The target is a plasmid stabilization protein from Flavobacterium, or possibly one domain of it.

Target sequence: MGLKIYWTDSAKIEVKSIYVFFKRETSAVVAKKFIKEITDQVKLLIDQPYLGKVDQQLIGSSREFRHLIYGNYKIIYWLNIDNDQVEIWDVFDCRQEPLKIKRTK

Starting nanobody, numbered sequentially along the chain: QVQLVESGGGLVQAGGSLRLSCAASGSSISYYNMGWYRQAPGKQRDFLAVIDIDGDTKYADSVKGRFTISRDNAKNTAYLQMNSLKVEDTAVYYCAASFFSPPEFAYWGQGTQVTVSS

Modelled complex:
């Protein structure tokens, strides 16, 4: 039984915001290509769920978050193995606000 | 995640029209590219049309000019208007929702039958 990707609502909002930003700053073609590259990184987790490293900045949360890096972007995820899911919790530009990530309290 | 239910299929005479609906639940379609595909018995599933999150569309050559895809994000529904139907349009029609991904990673509906009689 294979893992499935689950995008949280906040992660979907962030990806759409990144798309809108790049579309405005460049073009829809460039923006779509860039976002596809990010989502392609996420799909690697279906077969390689431990590919990302444990995120040291999120140590102490109720979940063991991991991350992938693509360019300047960090993809925060959690392995919900009991439900066969890889949950994508955030996507953000590491240069802008590293503490922008919302955590579940 | 997103669940899709197609409706509006049925029996129609050649030259007629049908409008298919794809109602989504569990997530807003505003995040997804929405597409329509069809599969005749014994054949592979064929791409028909896609409308992206910006409202831009692309059509297969076989349906260009006859079919129109649209979306209503407020009603969380996508549509396929099918005009000038031909017997060869007979198939099960599927809606798909894609979050910036290829069709093989899309969410699919269960399909609705369209039968075009001569």
């Amino acid at each position: 039984m294979g893992l499935k990707i689950y995008w949280t609502d906040s992660a979907k909002i962030e990806v759409k915001s990144i798309y809108v930003f790049f579309k405005r700053e460049t073009s829809a073609v460039v923006a779509k290509k860039f976002i596809k590259e990010i989502t392609d990184q996420v799909k690697l987790l279906i077969d390689q769920p431990y590919l990302g490293k444990v995120d040291q900045q999120l140590i102490g949360s109720s979940r063991e978050f991991r991350h992938l890096i693509y360019g300047n972007y960090k993809i925060i995820y959690w392995l919900n193995i009991d439900n066969d899911q890889v949950e994508i919790w955030d996507v953000f530009d590491c240069r802008q606000e590293p503490l922008k990530i919302k955590r579940t309290k | 995640q997103v669940q899709l239910v197609e409706s509006g299929g049925g029996l129609v005479q050649a030259g007629g029209s049908l409008r298919l609906s794809c109602a989504a639940s569990g997530s807003s379609i505003s995040y997804y590219n929405m597409g329509w595909y069809r599969q005749a018995p014994g054949k592979q599933r064929d791409f028909l049309a896609v409308i992206d999150i910006d409202g831009d569309t692309k059509y297969a050559d076989s349906v260009k000019g006859r079919f129109t895809i649209s979306r209503d994000n407020a009603k969380n529904t996508a549509y396929l208007q099918m005009n000038s139907l031909k017997v060869e349009d007979t198939a099960v029609y599927y809606c798909a929702a894609s979050f910036f991904s290829p069709p093989e990673f899309a969410y699919w509906g269960q399909g609705t039958q369209v039968t075009v009689s001569s």

Every structure and binding outcome we discuss is computed, and none has been tested at the bench.

## S101W and P103D

After S101W and P103D, both in the binder's CDR3, predicted affinity is higher. S101 only grazes the target's K43, whereas tryptophan rests against target Y19 and K32. P103 has no lasting contact, and aspartate forms a salt bridge with target K36, though it also sits near the like-charged target D40. Either the larger surface or the new charge pair could explain the gain. This variant becomes our working design.

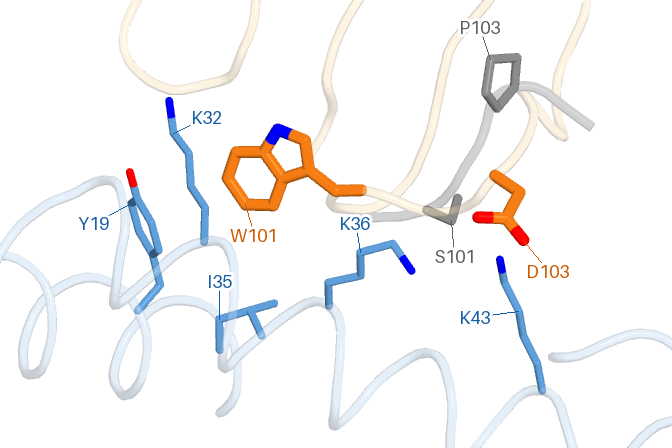
S101W and P103D with target Y19, K32, I35, K36 and K43, showing old side chains in gray, new ones in orange and target residues in blue. Here and below, any dashes link polar atoms that lie close in one sampled model; some don't hold up in repeat predictions, and the text doesn't count them.

## D52Y and D54E

For the D52Y and D54E variant, we'd expect much weaker binding than the working design's. Among these CDR2 residues, D52 pairs with target K32, while D54 pairs with target K23 and both packs against and hydrogen-bonds to target Y19. Tyrosine removes one charge, and glutamate pushes the other farther out. The variant has no reliable placement on the target, so we can't tell which swap does the damage.

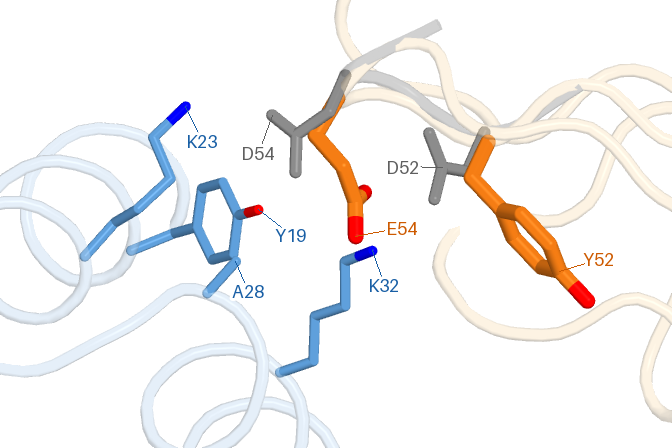
D52Y and D54E, laid onto the earlier design's pose, with target Y19, K23, A28 and K32.

## Y31F and F99L

In the Y31F and F99L variant, predicted recognition of the target improves. Both positions keep their partners: CDR1 residue 31 lies against target K12, I13 and K16, and CDR3 residue 99 against target W7 and K12.

What changes is the binder's W101, which leaves target K32 and picks up W7, K12 and V15. Perhaps the smaller leucine makes room for it, though neither swap is tested alone. We carry both forward.

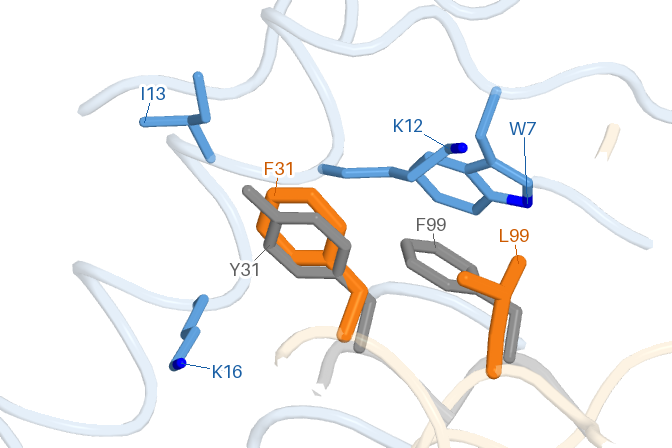
Y31F and F99L with target W7, K12, I13 and K16.

## S30A and Y32K

With S30A and Y32K in CDR1, modeled binding suffers badly. In the working design, S30 hydrogen-bonds to target K16 through a backbone link, and Y32 hydrogen-bonds to target K12. The variant finds no dependable binding position. Alanine could in principle keep a backbone bond, so the likelier culprit is the new lysine, a positive charge facing another.

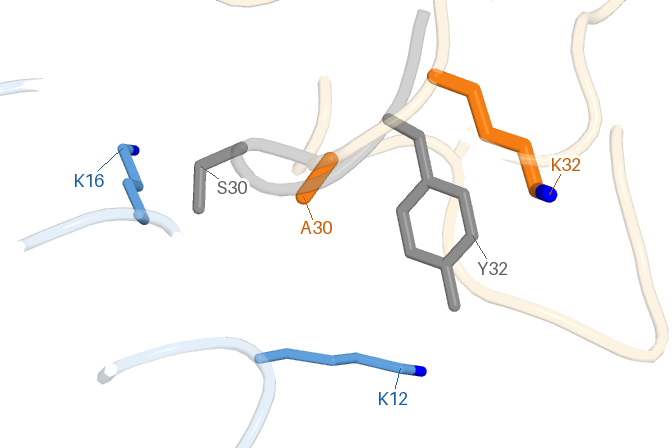
S30A and Y32K with target K12 and K16.

## D54P and W101L

After D54P and W101L, predicted affinity is far lower. Proline can't supply the aspartate's hydrogen bond or salt bridge, and merely brushes target Y19 and K23. Leucine trades the tryptophan's broad patch of target W7, K12, V15, I35 and T39 for K32, I35 and K36.

The whole binder shifts, and its Y32, D52 and I53 lose their holds on target K12, K32 and Y19, respectively. New contacts from the binder's F100 and E104 apparently don't compensate.

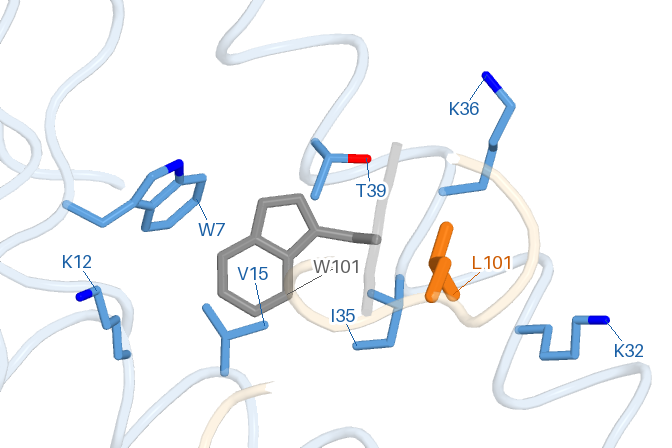
W101L with target W7, K12, V15, K32, I35, K36 and T39.

## L99F and W101G

For the L99F and W101G variant, we'd expect weaker binding than the working design's. Phenylalanine keeps target W7 and K12 and adds V15, and the binder's E104 gains a salt bridge to target K43. But glycine has no side chain, and the packing at 101 disappears. That loss probably outweighs the additions.

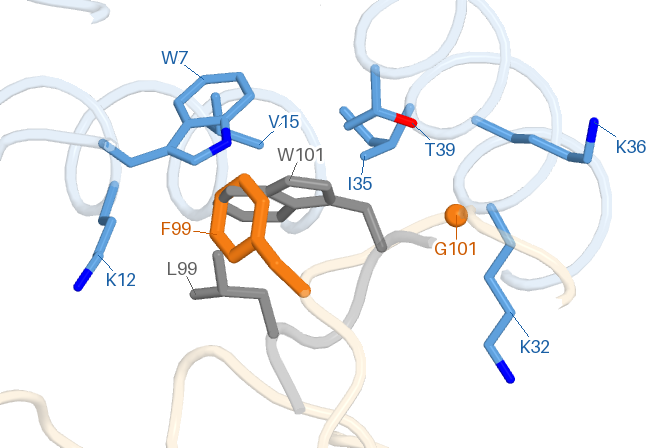
L99F and W101G with target W7, K12, V15, K32, I35, K36 and T39.

## P102E

In the P102E variant, computed recognition is better than in the working design. This CDR3 position hardly meets the target either way: proline skims target K43, and glutamate skims target W7. Next door, though, the binder's D103 regains its salt bridge to target K36, which had lapsed in the working design. Removing proline may free the loop, and a negative charge may suit this lysine-rich surface. The swap joins the working design.

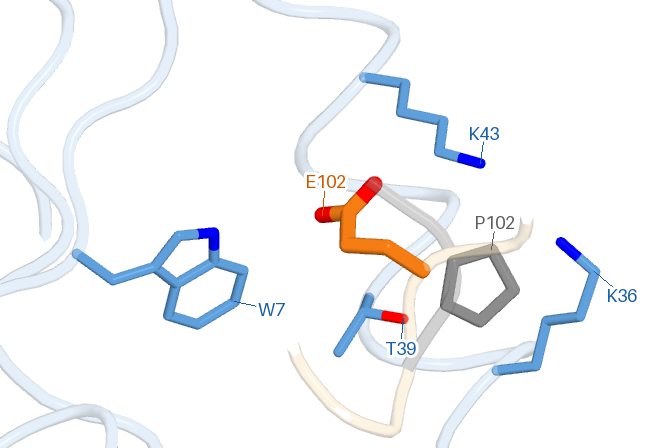
P102E with target W7, K36, T39 and K43.

## D54V

As for D54V, predicted binding suffers. By now the aspartate pairs with both target K23 and K32, besides packing on and hydrogen-bonding to target Y19. Valine keeps only a faint touch on K23, and the binder's D52 loses its bridge to K32 as well. Binder I53 does reach target K16, and E102 pairs with target K43, yet the net result is a loss. This single swap points to the value of aspartate at 54.

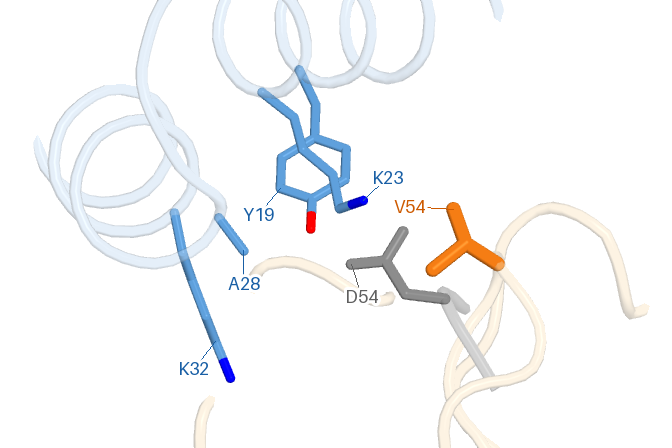
D54V with target Y19, K23, A28 and K32.

## S27R and D52N

After S27R and D52N, modeled affinity is lower. In CDR1, arginine replaces serine's hydrogen bond to target K12 with a salt bridge to target D9, but brings its positive charge close to K12. In CDR2, asparagine resembles aspartate without the charge, and the salt bridge to target K32 fades to a glancing contact. Either change could account for the drop.

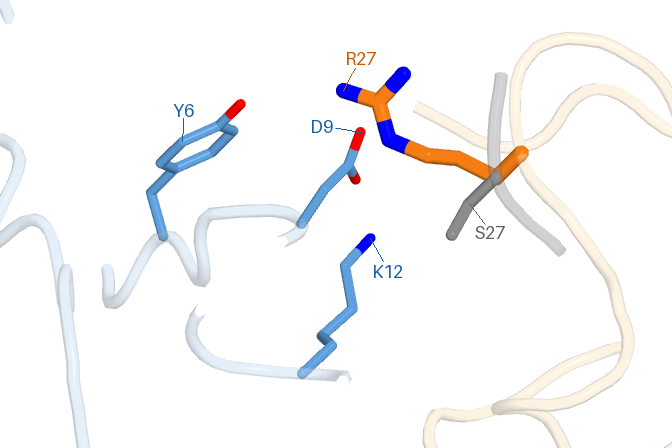
S27R with target Y6, D9 and K12.

## F100Y

For the F100Y variant, we'd expect binding to fall below the working design's. This CDR3 phenylalanine lies against target K16 and Y19. Tyrosine keeps Y19, exchanges K16 for I35, and hydrogen-bonds to the backbone of target V15. Binder E102 also pairs with target K43. These contacts don't explain the loss, although the hydroxyl may cost more to bury than its bond repays.

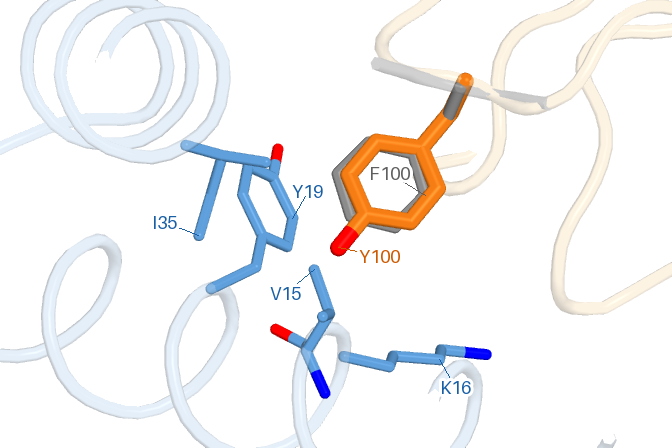
F100Y with target V15, K16, Y19 and I35.

## S30G and I53V

In the S30G and I53V variant, predicted recognition is about equal to the working design's. Glycine preserves the backbone hydrogen bond with target K16, so that bond doesn't need the serine side chain. In CDR2, the shorter valine only just reaches target Y19, where isoleucine packs against it, with little apparent cost. The working design stays as it is.

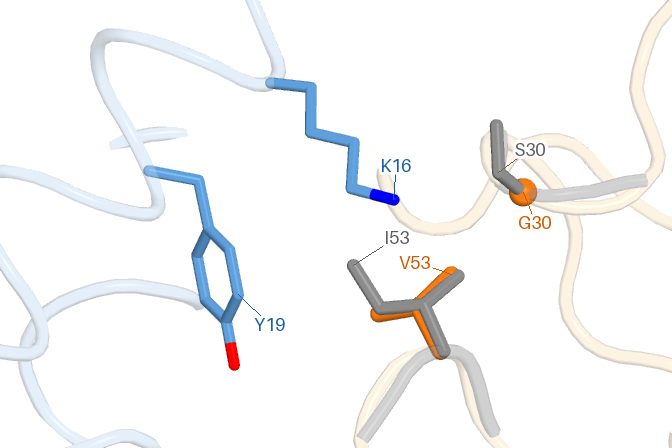
S30G and I53V with target K16 and Y19.

## S30K

With S30K, modeled binding is essentially unaffected. The backbone bond to target K16 gives way to a slight touch, while binder E102 picks up target K43. Position 30 seems permissive, even toward a positive charge, but with no gain we keep serine.

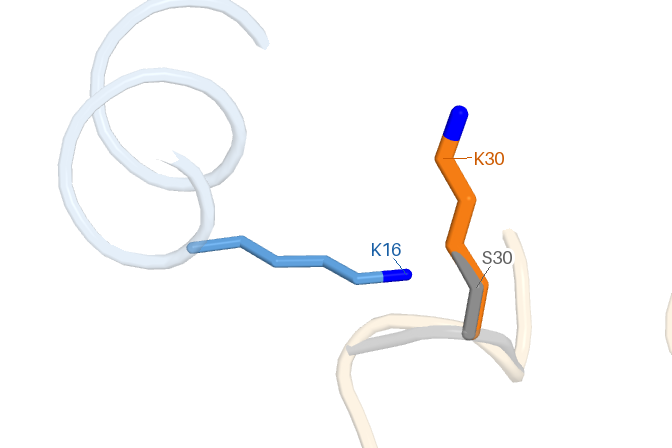
S30K with target K16.

## S30Q and F31A

After S30Q and F31A, predicted affinity is about the same. Alanine keeps target K12 but loses the ring's packing on I13 and K16. Glutamine, however, covers I13 and retains the backbone bond to K16. On the binder, S27 also gains a hydrogen bond to target D9, Y32 packs on target K12, and E102 pairs with target K43. These additions may offset the missing ring. Neither swap is carried forward.

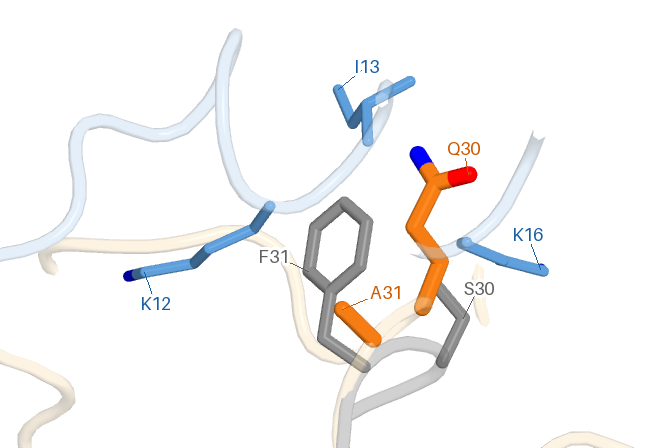
S30Q and F31A with target K12, I13 and K16.

## D54T and F100D

For the D54T and F100D variant, we'd expect far weaker binding than the working design's, and no convincing complex emerges. Threonine removes the charge that pairs with target K23 and K32, while aspartate puts a charge where a ring lay against target K16 and Y19. Both original residues contact Y19, so the swaps may together undo the grip on that part of the helix.

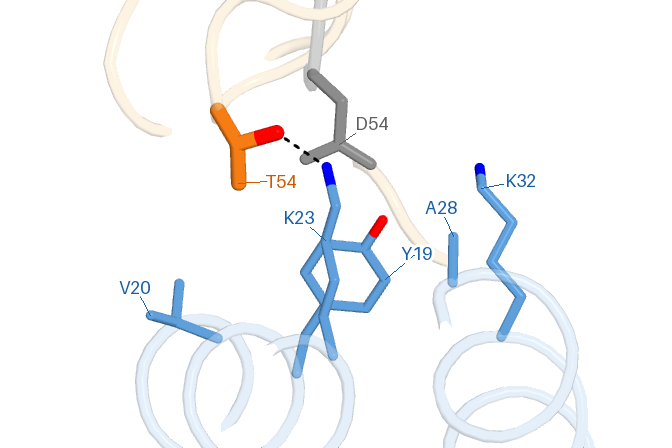
D54T with target Y19, V20, K23, A28 and K32.

## Y32R and D103L

In the Y32R and D103L variant, computed recognition is much poorer than in the working design, and the binder's placement is uncertain. Arginine puts a positive charge where tyrosine hydrogen-bonded to target K12, and leucine can't form the salt bridge to target K36. This echoes the Y32K variant, but each has a second swap, so repulsion at 32 remains an inference.

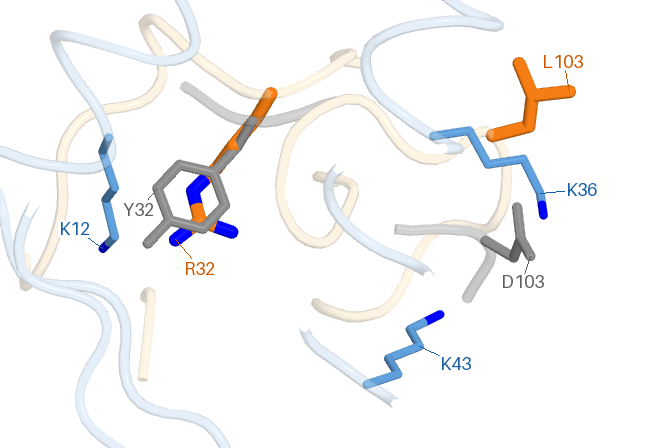
Y32R and D103L with target K12, K36 and K43.

## S27E and F31Q

When it comes to S27E and F31Q, predicted binding declines. Glutamate turns the hydrogen bond with target K12 into a salt bridge, but sits near the negative target D9, and the binder's framework residue Q1 loses its own bond to K12. Glutamine keeps K12 and gives up target I13 and K16, this time without Q30 to cover I13. Position 27 may be awkward for either charge, since it faces both an acid and a base.

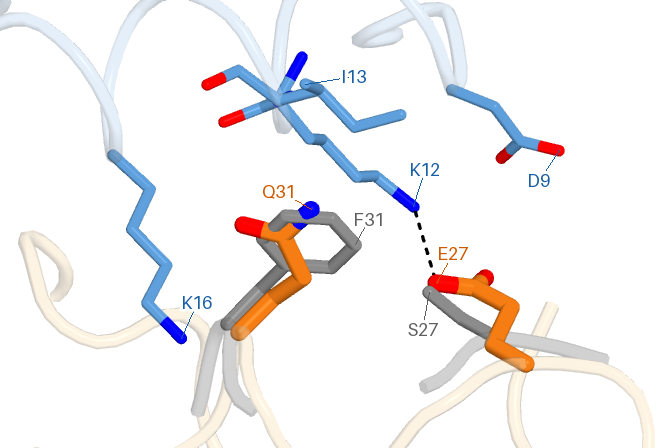
S27E and F31Q with target D9, K12, I13 and K16.

## F31D and W101S

After F31D and W101S, modeled affinity is far lower, with no trustworthy arrangement of the two proteins. Aspartate replaces the ring that covers target K12, I13 and K16, and serine is too small to span the tryptophan's patch from target W7 to T39. The starting design docks with serine at 101, so the failure probably reflects the aspartate or the combination.

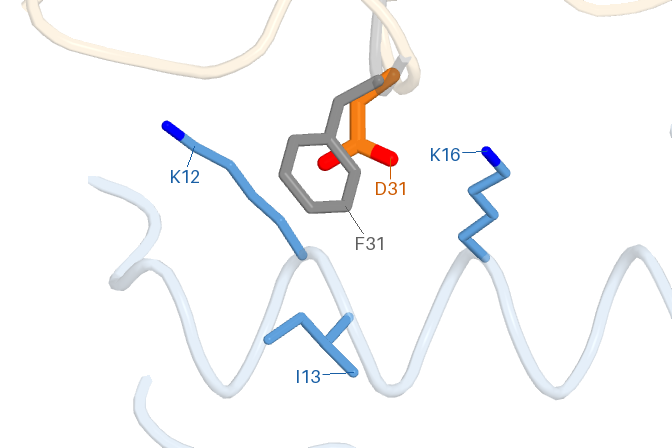
F31D, laid onto the earlier design's pose, with target K12, I13 and K16.

## What the target asks of a binder

The best design overall carries Y31F, F99L, S101W, P102E and P103D. It is predicted to bind far better than the start, with a confidently modeled interface.

Its sequence: QVQLVESGGGLVQAGGSLRLSCAASGSSISFYNMGWYRQAPGKQRDFLAVIDIDGDTKYADSVKGRFTISRDNAKNTAYLQMNSLKVEDTAVYYCAASLFWEDEFAYWGQGTQVTVSS

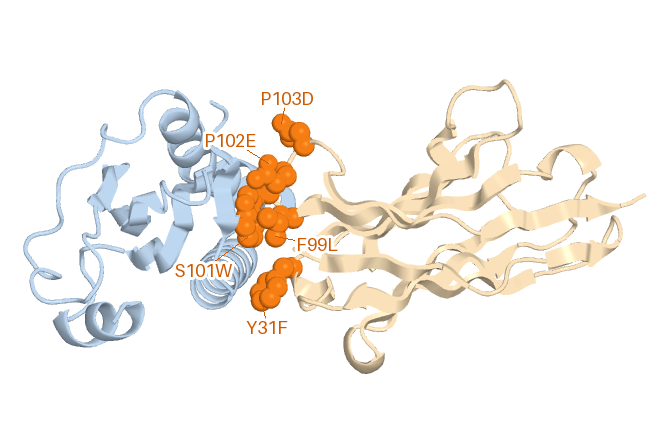
The whole final complex, with the target in pale blue, the binder in pale orange and the side chains that differ from the start as orange spheres.

The predictions favor a hydrophobic CDR3 laid against the target's helices and strand residue W7. Binder W101 spans target W7, K12, V15, I35 and T39, with L99 beside it and F100, which does better than tyrosine, on target K16 and Y19.

Around that core, they favor acids facing the target's lysines: binder D54 at K23 and K32, D52 at K32, and D103 at K36. Single swaps support aspartate at 54 and glutamate over proline at 102, while the other acids are judged only in pairs of swaps.

Near target K12, the favored binder residues are uncharged, with Q1, S27 and Y32 making hydrogen bonds and F31 packing. Position 30 accepts varied side chains, and 31 and 53 can shrink in some combinations.

The predictions argue against shrinking W101, removing the CDR2 aspartates, placing a positive charge at 32 or either charge at 27, and putting aspartate in place of the rings at 31 or 100. On this target, a new salt bridge or hydrogen bond is no guarantee of better predicted binding, so weigh it against the contacts it displaces and the charges nearby.